# Side-chain replacements in a nanobody modeled against a fibronectin type III domain protein

The target is a fibronectin type III domain protein from Archangiaceae.

Target sequence: MDNLGPTVAITSPANGSSVFLSTAIQATAADNNAVTQVVFYDGATVIGTDTSAPYSLNWSTLFVSKGQHTLTARATDSAGNVTTSAPVVVTVH

Starting nanobody, numbered sequentially along the chain: QVQLVESGGGLVQAGGSLRLSCAASGSDLSLYDTGWYRQAPGKQRELVAAISRRGRLKYADSVKGRFTLSRDNAKNTVYLQMNSLKPEDTAVYYCNVPSLGPYWGQGTQVTVSS

All structures here are computed models, and every binding outcome is a prediction drawn from them rather than a measurement.

Trial 1. With phenylalanine in place of Lys58, aspartate in place of Pro98 and arginine in place of Ser99, predicted binding drops sharply. In the starting design, the first reference, CDR2 residue Lys58 hydrogen-bonds to the backbone of target Leu62 and lies against target Phe63. In CDR3, Pro98 rests on target Leu21 and Leu62, while Ser99 only grazes the target. The variant has no reliable docking arrangement, so its contacts cannot be read, but a charge beside two leucines is plausibly costly.

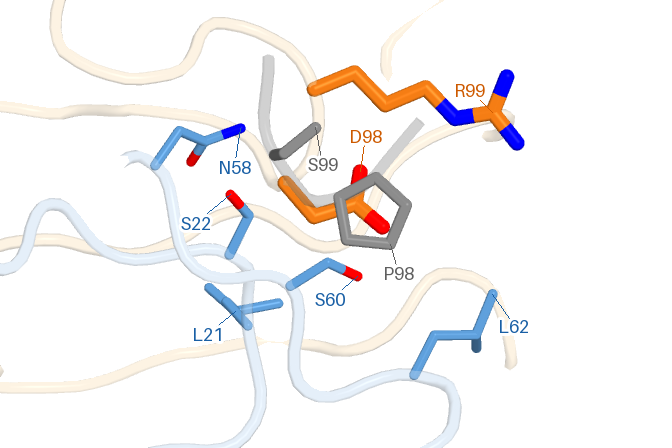
Aspartate in place of Pro98 and arginine in place of Ser99 near target Leu21, Ser22 and Leu62, with old side chains gray, new ones orange and target residues blue. Throughout, dashed lines are the polar contacts of just the one model drawn; a bond that most other predictions lack is treated as absent in the text.

Trial 2. Consider glutamate in place of Ser52, leucine in place of Arg56 and alanine in place of Ser99. They hurt predicted binding badly. Ser52 and Arg56, both in CDR2, lie against target Phe63 in the reference, and the variant cannot be placed with confidence. Glutamate may be a poor neighbor for an aromatic face, though no single replacement can be blamed.

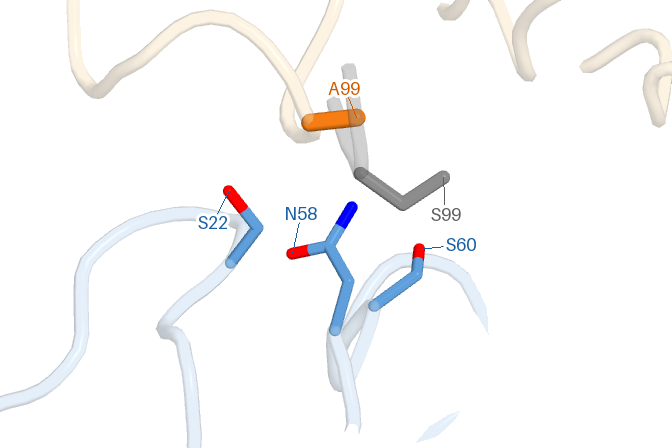
Alanine in place of Ser99, with target Ser22, Asn58 and Ser60.

Trial 3. As a result of glycine in place of Lys58, glutamine in place of Pro98 and aspartate in place of Ser99, predicted affinity decreases greatly. No dependable complex emerges. Glycine removes the side chain that reaches target Leu62 and Phe63, and glutamine brings a polar amide to where proline meets the target's leucines. Either could contribute.

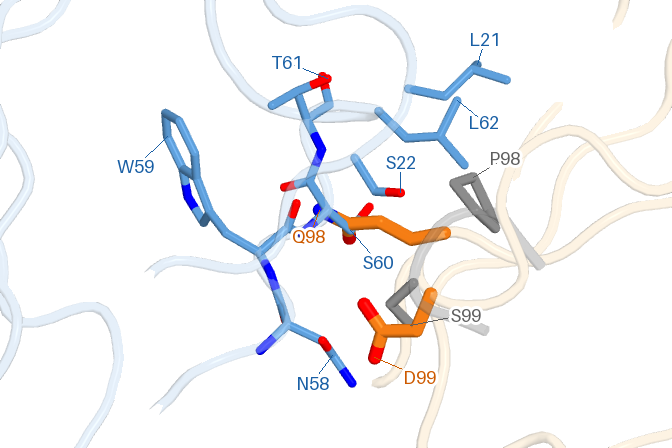
Glutamine in place of Pro98 and aspartate in place of Ser99, laid onto the reference pose near target Leu21, Ser22, Asn58 and Leu62.

Trial 4. Tyrosine in place of Asp33 and asparagine in place of Pro98 amount to a large loss for predicted binding. In the reference, CDR1 residue Asp33 hydrogen-bonds to target Ser60 and touches Leu62 and Phe63. The variant's position is uncertain. A bulky ring may not fit this short polar contact, but the change at binder position 98 could equally be responsible.

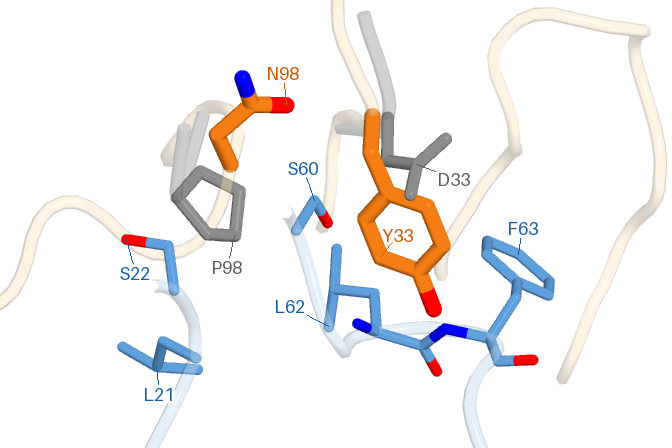
Asparagine in place of Pro98 and tyrosine in place of Asp33, laid onto the reference pose near target Leu21, Ser60, Leu62 and Phe63.

Trial 5. With glycine in place of Pro98, predicted binding goes up. Glycine gives up proline's packing and its backbone hydrogen bond to target Ser22, and the nanobody shifts. Framework residue Tyr37 now meets target Phe20 and hydrogen-bonds to the backbones of target Leu21 and His93. Binder Asp33 and Ala50 lose contact with target Phe63, as does binder Leu47 with target Leu62. Removing the rigid ring probably lets the framework settle more favorably. This variant becomes the reference.

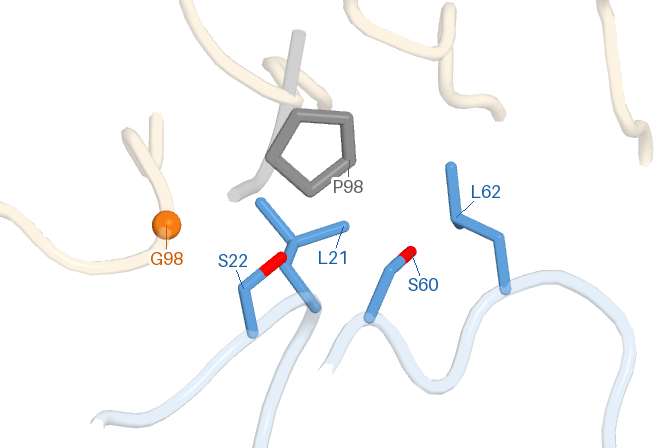
Glycine in place of Pro98, with target Leu21, Ser22, Ser60 and Leu62.

Trial 6. Consider glutamine in place of Arg56 and proline in place of Leu100. They leave predicted binding about the same. Glutamine lies against target Phe63 as arginine does, suggesting that this contact needs no positive charge. CDR3 position 100 has no lasting contact with either side chain, and binder Asp33 picks up target Leu21. The reference is unchanged.

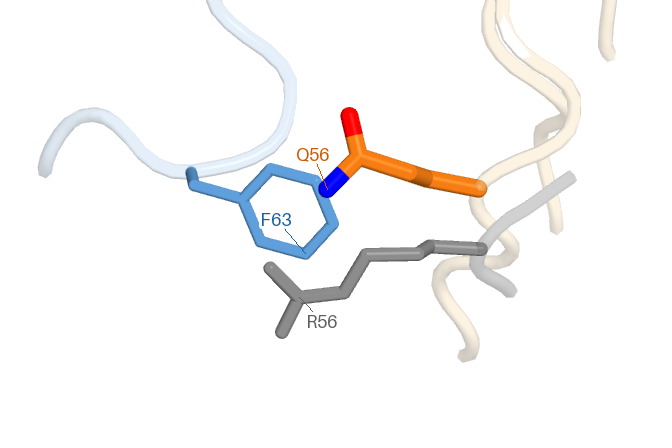
Glutamine in place of Arg56, with target Phe63.

Trial 7. As a result of glutamine in place of Arg56, aspartate in place of Gly98 and glycine in place of Ser99, predicted affinity decreases steeply. In the reference, Gly98 skims target Leu21 and Ser22, and Ser99 hydrogen-bonds to target Ser22 and Asn58. The variant has no trustworthy pose. Since Gln56 is tolerated in trial 6, the CDR3 pair is the likelier cause, perhaps through crowding or added flexibility.

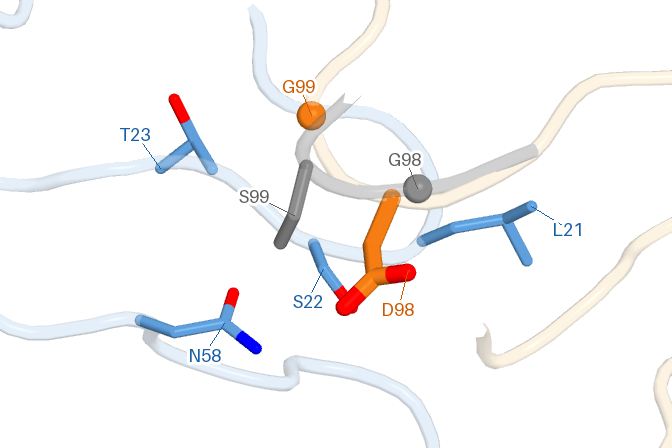
Glycine in place of Ser99 and aspartate in place of Gly98, laid onto the reference pose near target Leu21, Ser22, Thr23 and Asn58.

Trial 8. Histidine in place of Ser52, leucine in place of Asn96 and leucine in place of Gly101 are together a gain for predicted binding. Whereas Ser52 only brushes target Leu62, histidine rests against target Phe63. In CDR3, Leu96 extends asparagine's contact with target Leu21 to include Phe20. Both plausibly cover hydrophobic surface better, although neither is tested alone. Position 101 remains without a stable contact. Binder Asp33 gains target Leu21, and binder Tyr37 stops packing against target His93. All three replacements enter the reference.

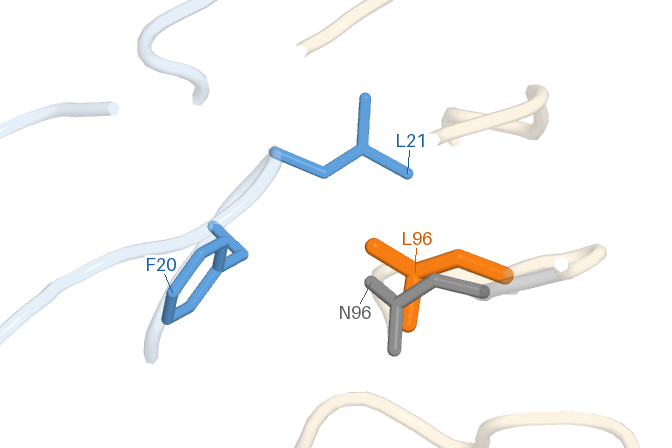
Leucine in place of Asn96, with target Phe20 and Leu21.

Trial 9. With methionine in place of Lys58, predicted binding goes down. Methionine keeps the contact with target Phe63 but cannot donate lysine's hydrogen bond to the backbone of target Leu62. Losing that bond is the likely cost in this pose, and Lys58 stays.

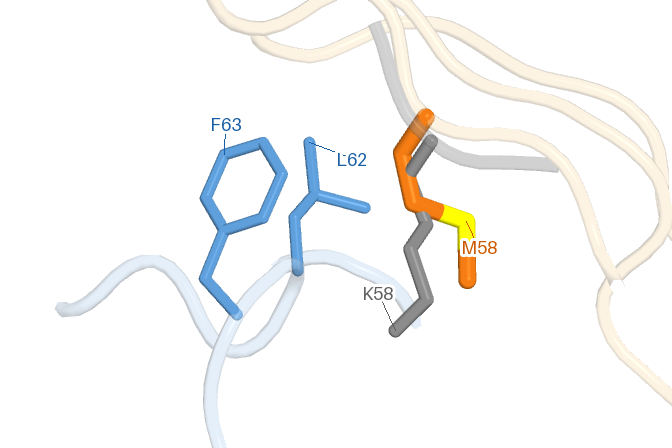
Methionine in place of Lys58, with target Leu62 and Phe63.

Trial 10. Consider asparagine in place of Arg53, asparagine in place of Leu96 and alanine in place of Ser99. They hurt predicted binding. CDR2 position 53 makes no persistent contact before or after, and position 99 touches the target only lightly in both. The clearest difference is that Asn96 keeps target Leu21 but loses Phe20, consistent with a preference for a nonpolar residue here.

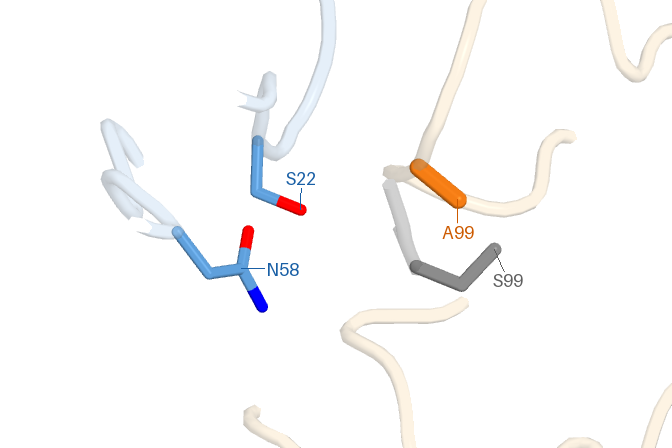
Alanine in place of Ser99, with target Ser22 and Asn58.

Trial 11. As a result of valine in place of Leu96 and methionine in place of Leu100, predicted affinity increases. Valine also keeps target Leu21 and loses Phe20, so reaching that ring from position 96 appears dispensable. Met100 retains leucine's packing against target Ala24 and adds a hydrogen bond between their backbones. Binder Arg53 and the backbone of binder Ser99 gain hydrogen bonds to target Asn58. These polar contacts may explain the improvement, and both replacements join the reference.

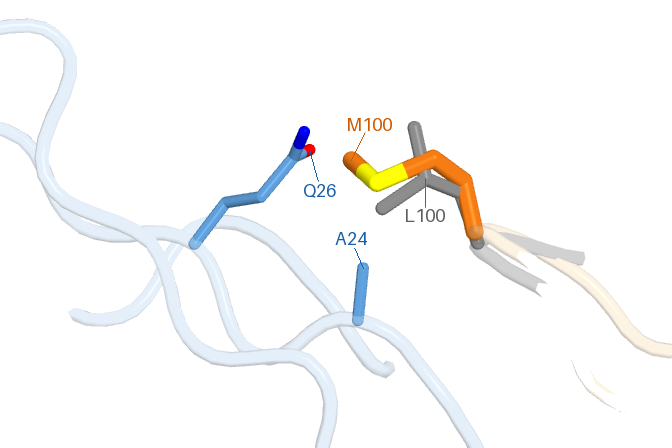
Methionine in place of Leu100, with target Ala24 and Gln26.

Trial 12. Isoleucine in place of Ala50 is a large loss for predicted binding. This CDR2 alanine sits against target Leu62, whereas the variant finds no convincing fit. Because the replacement stands alone and is still hydrophobic, the probable explanation is too little room for a branched side chain.

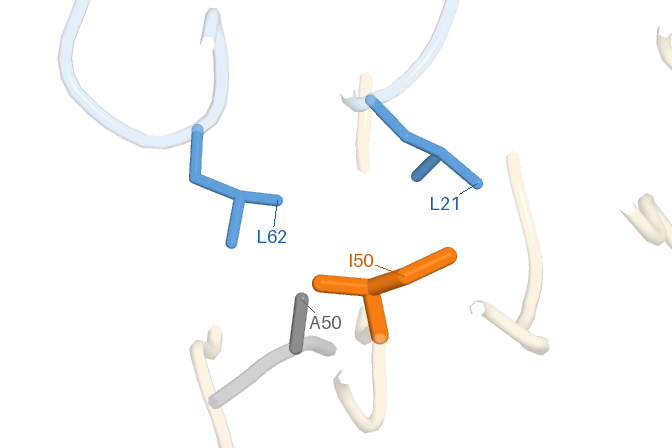
Isoleucine in place of Ala50, with target Leu21 and Leu62.

Trial 13. With asparagine in place of Arg53 and leucine in place of both Arg56 and Lys58, predicted binding falls substantially. Asn53 loses arginine's hydrogen bonds to target Asn58, and Leu56 keeps only a faint contact with target Phe63. Leu58 lies against target Leu62 and Phe63 but lacks lysine's hydrogen bond. Binder Arg45 gains target Phe20, and binder His52 gains target Leu62 as binder Leu47 loses it. The new packing apparently fails to repay the lost polar contacts.

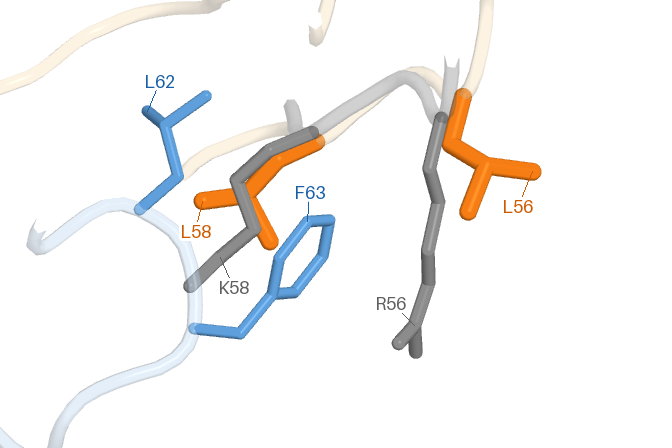
Leucine in place of Lys58 and Arg56, with target Leu62 and Phe63.

Trial 14. Consider leucine in place of Ile51 and tyrosine in place of Gly98. They hurt predicted binding severely. In the reference, CDR2 residue Ile51 scarcely meets target Leu62, while the Gly98 backbone hydrogen-bonds to target Ser22 and Asn58. The variant cannot be docked reliably. A large ring at so close an approach is the more obvious suspect, although its effect is not isolated.

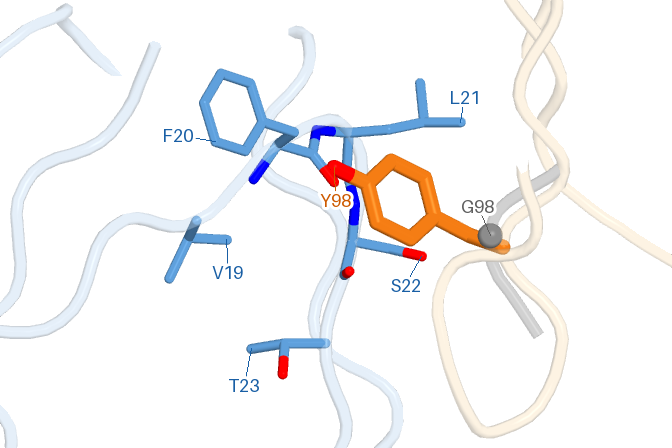
Tyrosine in place of Gly98, laid onto the reference pose near target Phe20, Leu21, Ser22 and Thr23.

Trial 15. As a result of glutamine in place of Arg56, lysine in place of Ser99 and proline in place of Met100, predicted affinity increases. Gln56 keeps target Phe63, and Lys99 merely grazes target Ser22, losing serine's backbone bond to target Asn58. Whereas Met100 engages target Ala24, Pro100 packs against Thr23, Ala24 and Asn58 and forms backbone hydrogen bonds with Ser22 and Thr23. Binder Leu101 also reaches target Thr23. This broader fit seems to outweigh further hydrogen bonds lost from binder Arg53, Lys58 and Gly98. Gln56 and Pro100 bring no gain in trial 6, so any benefit from them probably depends on Lys99 or the intervening replacements. All three enter the reference.

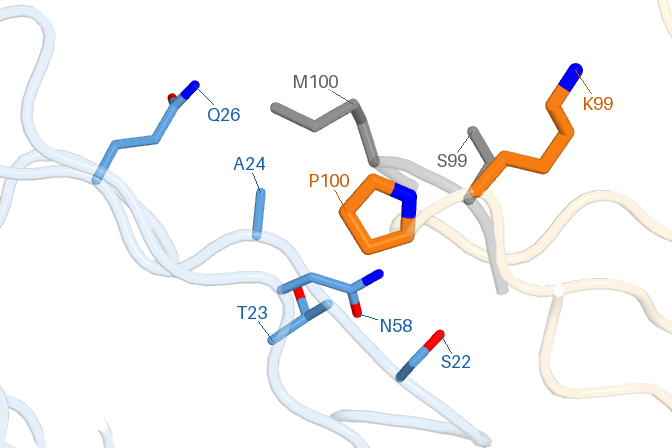
Proline in place of Met100 and lysine in place of Ser99, with target Ser22, Thr23, Ala24 and Asn58.

Trial 16. Alanine in place of Leu57 and asparagine in place of Gly98 amount to a large loss for predicted binding. In the reference, CDR2 residue Leu57 hardly touches target Phe63, and Gly98 skims target Leu21 and Ser22. No credible pose results. Earlier variants with polar or bulky residues at position 98 behave similarly, which implicates asparagine without clearing alanine.

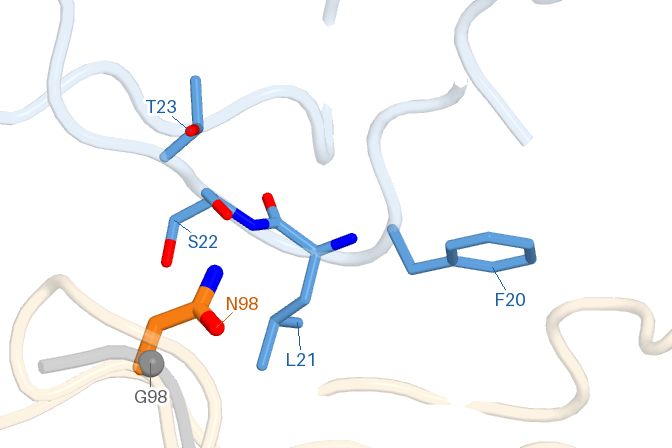
Asparagine in place of Gly98, laid onto the reference pose near target Phe20, Leu21, Ser22 and Thr23.

The best design is that of trial 15, carrying His52, Gln56, Val96, Gly98, Lys99, Pro100 and Leu101. It is predicted to bind far better than the starting nanobody, and its interface is modeled with confidence.

Final sequence: QVQLVESGGGLVQAGGSLRLSCAASGSDLSLYDTGWYRQAPGKQRELVAAIHRRGQLKYADSVKGRFTLSRDNAKNTVYLQMNSLKPEDTAVYYCVVGKPLPYWGQGTQVTVSS

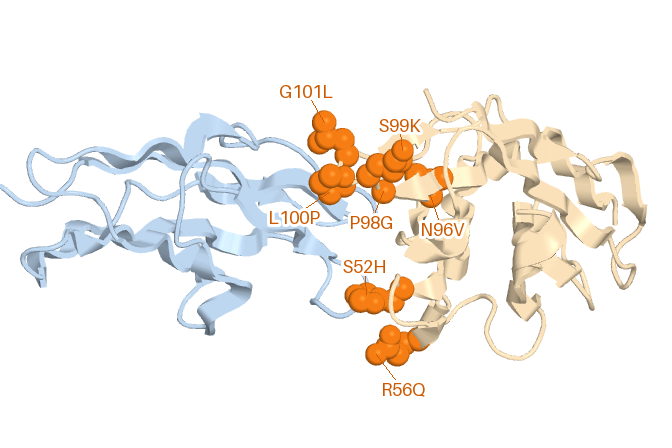
The final complex, with the target pale blue, the binder pale orange and side chains that differ from the start as orange spheres.

The predictions favor a binder that covers two hydrophobic patches on the target's loops. At target Phe20 and Leu21, the nanobody supplies framework Tyr37, Arg45 and Trp104 and a nonpolar residue at position 96, with Tyr37 also bonding to the backbones of target Leu21 and His93. At target Leu62 and Phe63, it supplies Leu47, a small Ala50, a ring at 52, glutamine or arginine at 56 and lysine at 58. The target's strands suit hydrogen-bonding partners: binder Asp33 for Ser60, binder Arg53 for the Asn58 backbone, and the CDR3 backbone around Pro100 for Ser22 and Thr23. Glycine is favored at binder position 98. The models argue against extra bulk at position 50, against trading CDR2's long polar side chains for hydrophobic ones, and against polar or large residues at 98, although these last are only tried alongside other replacements.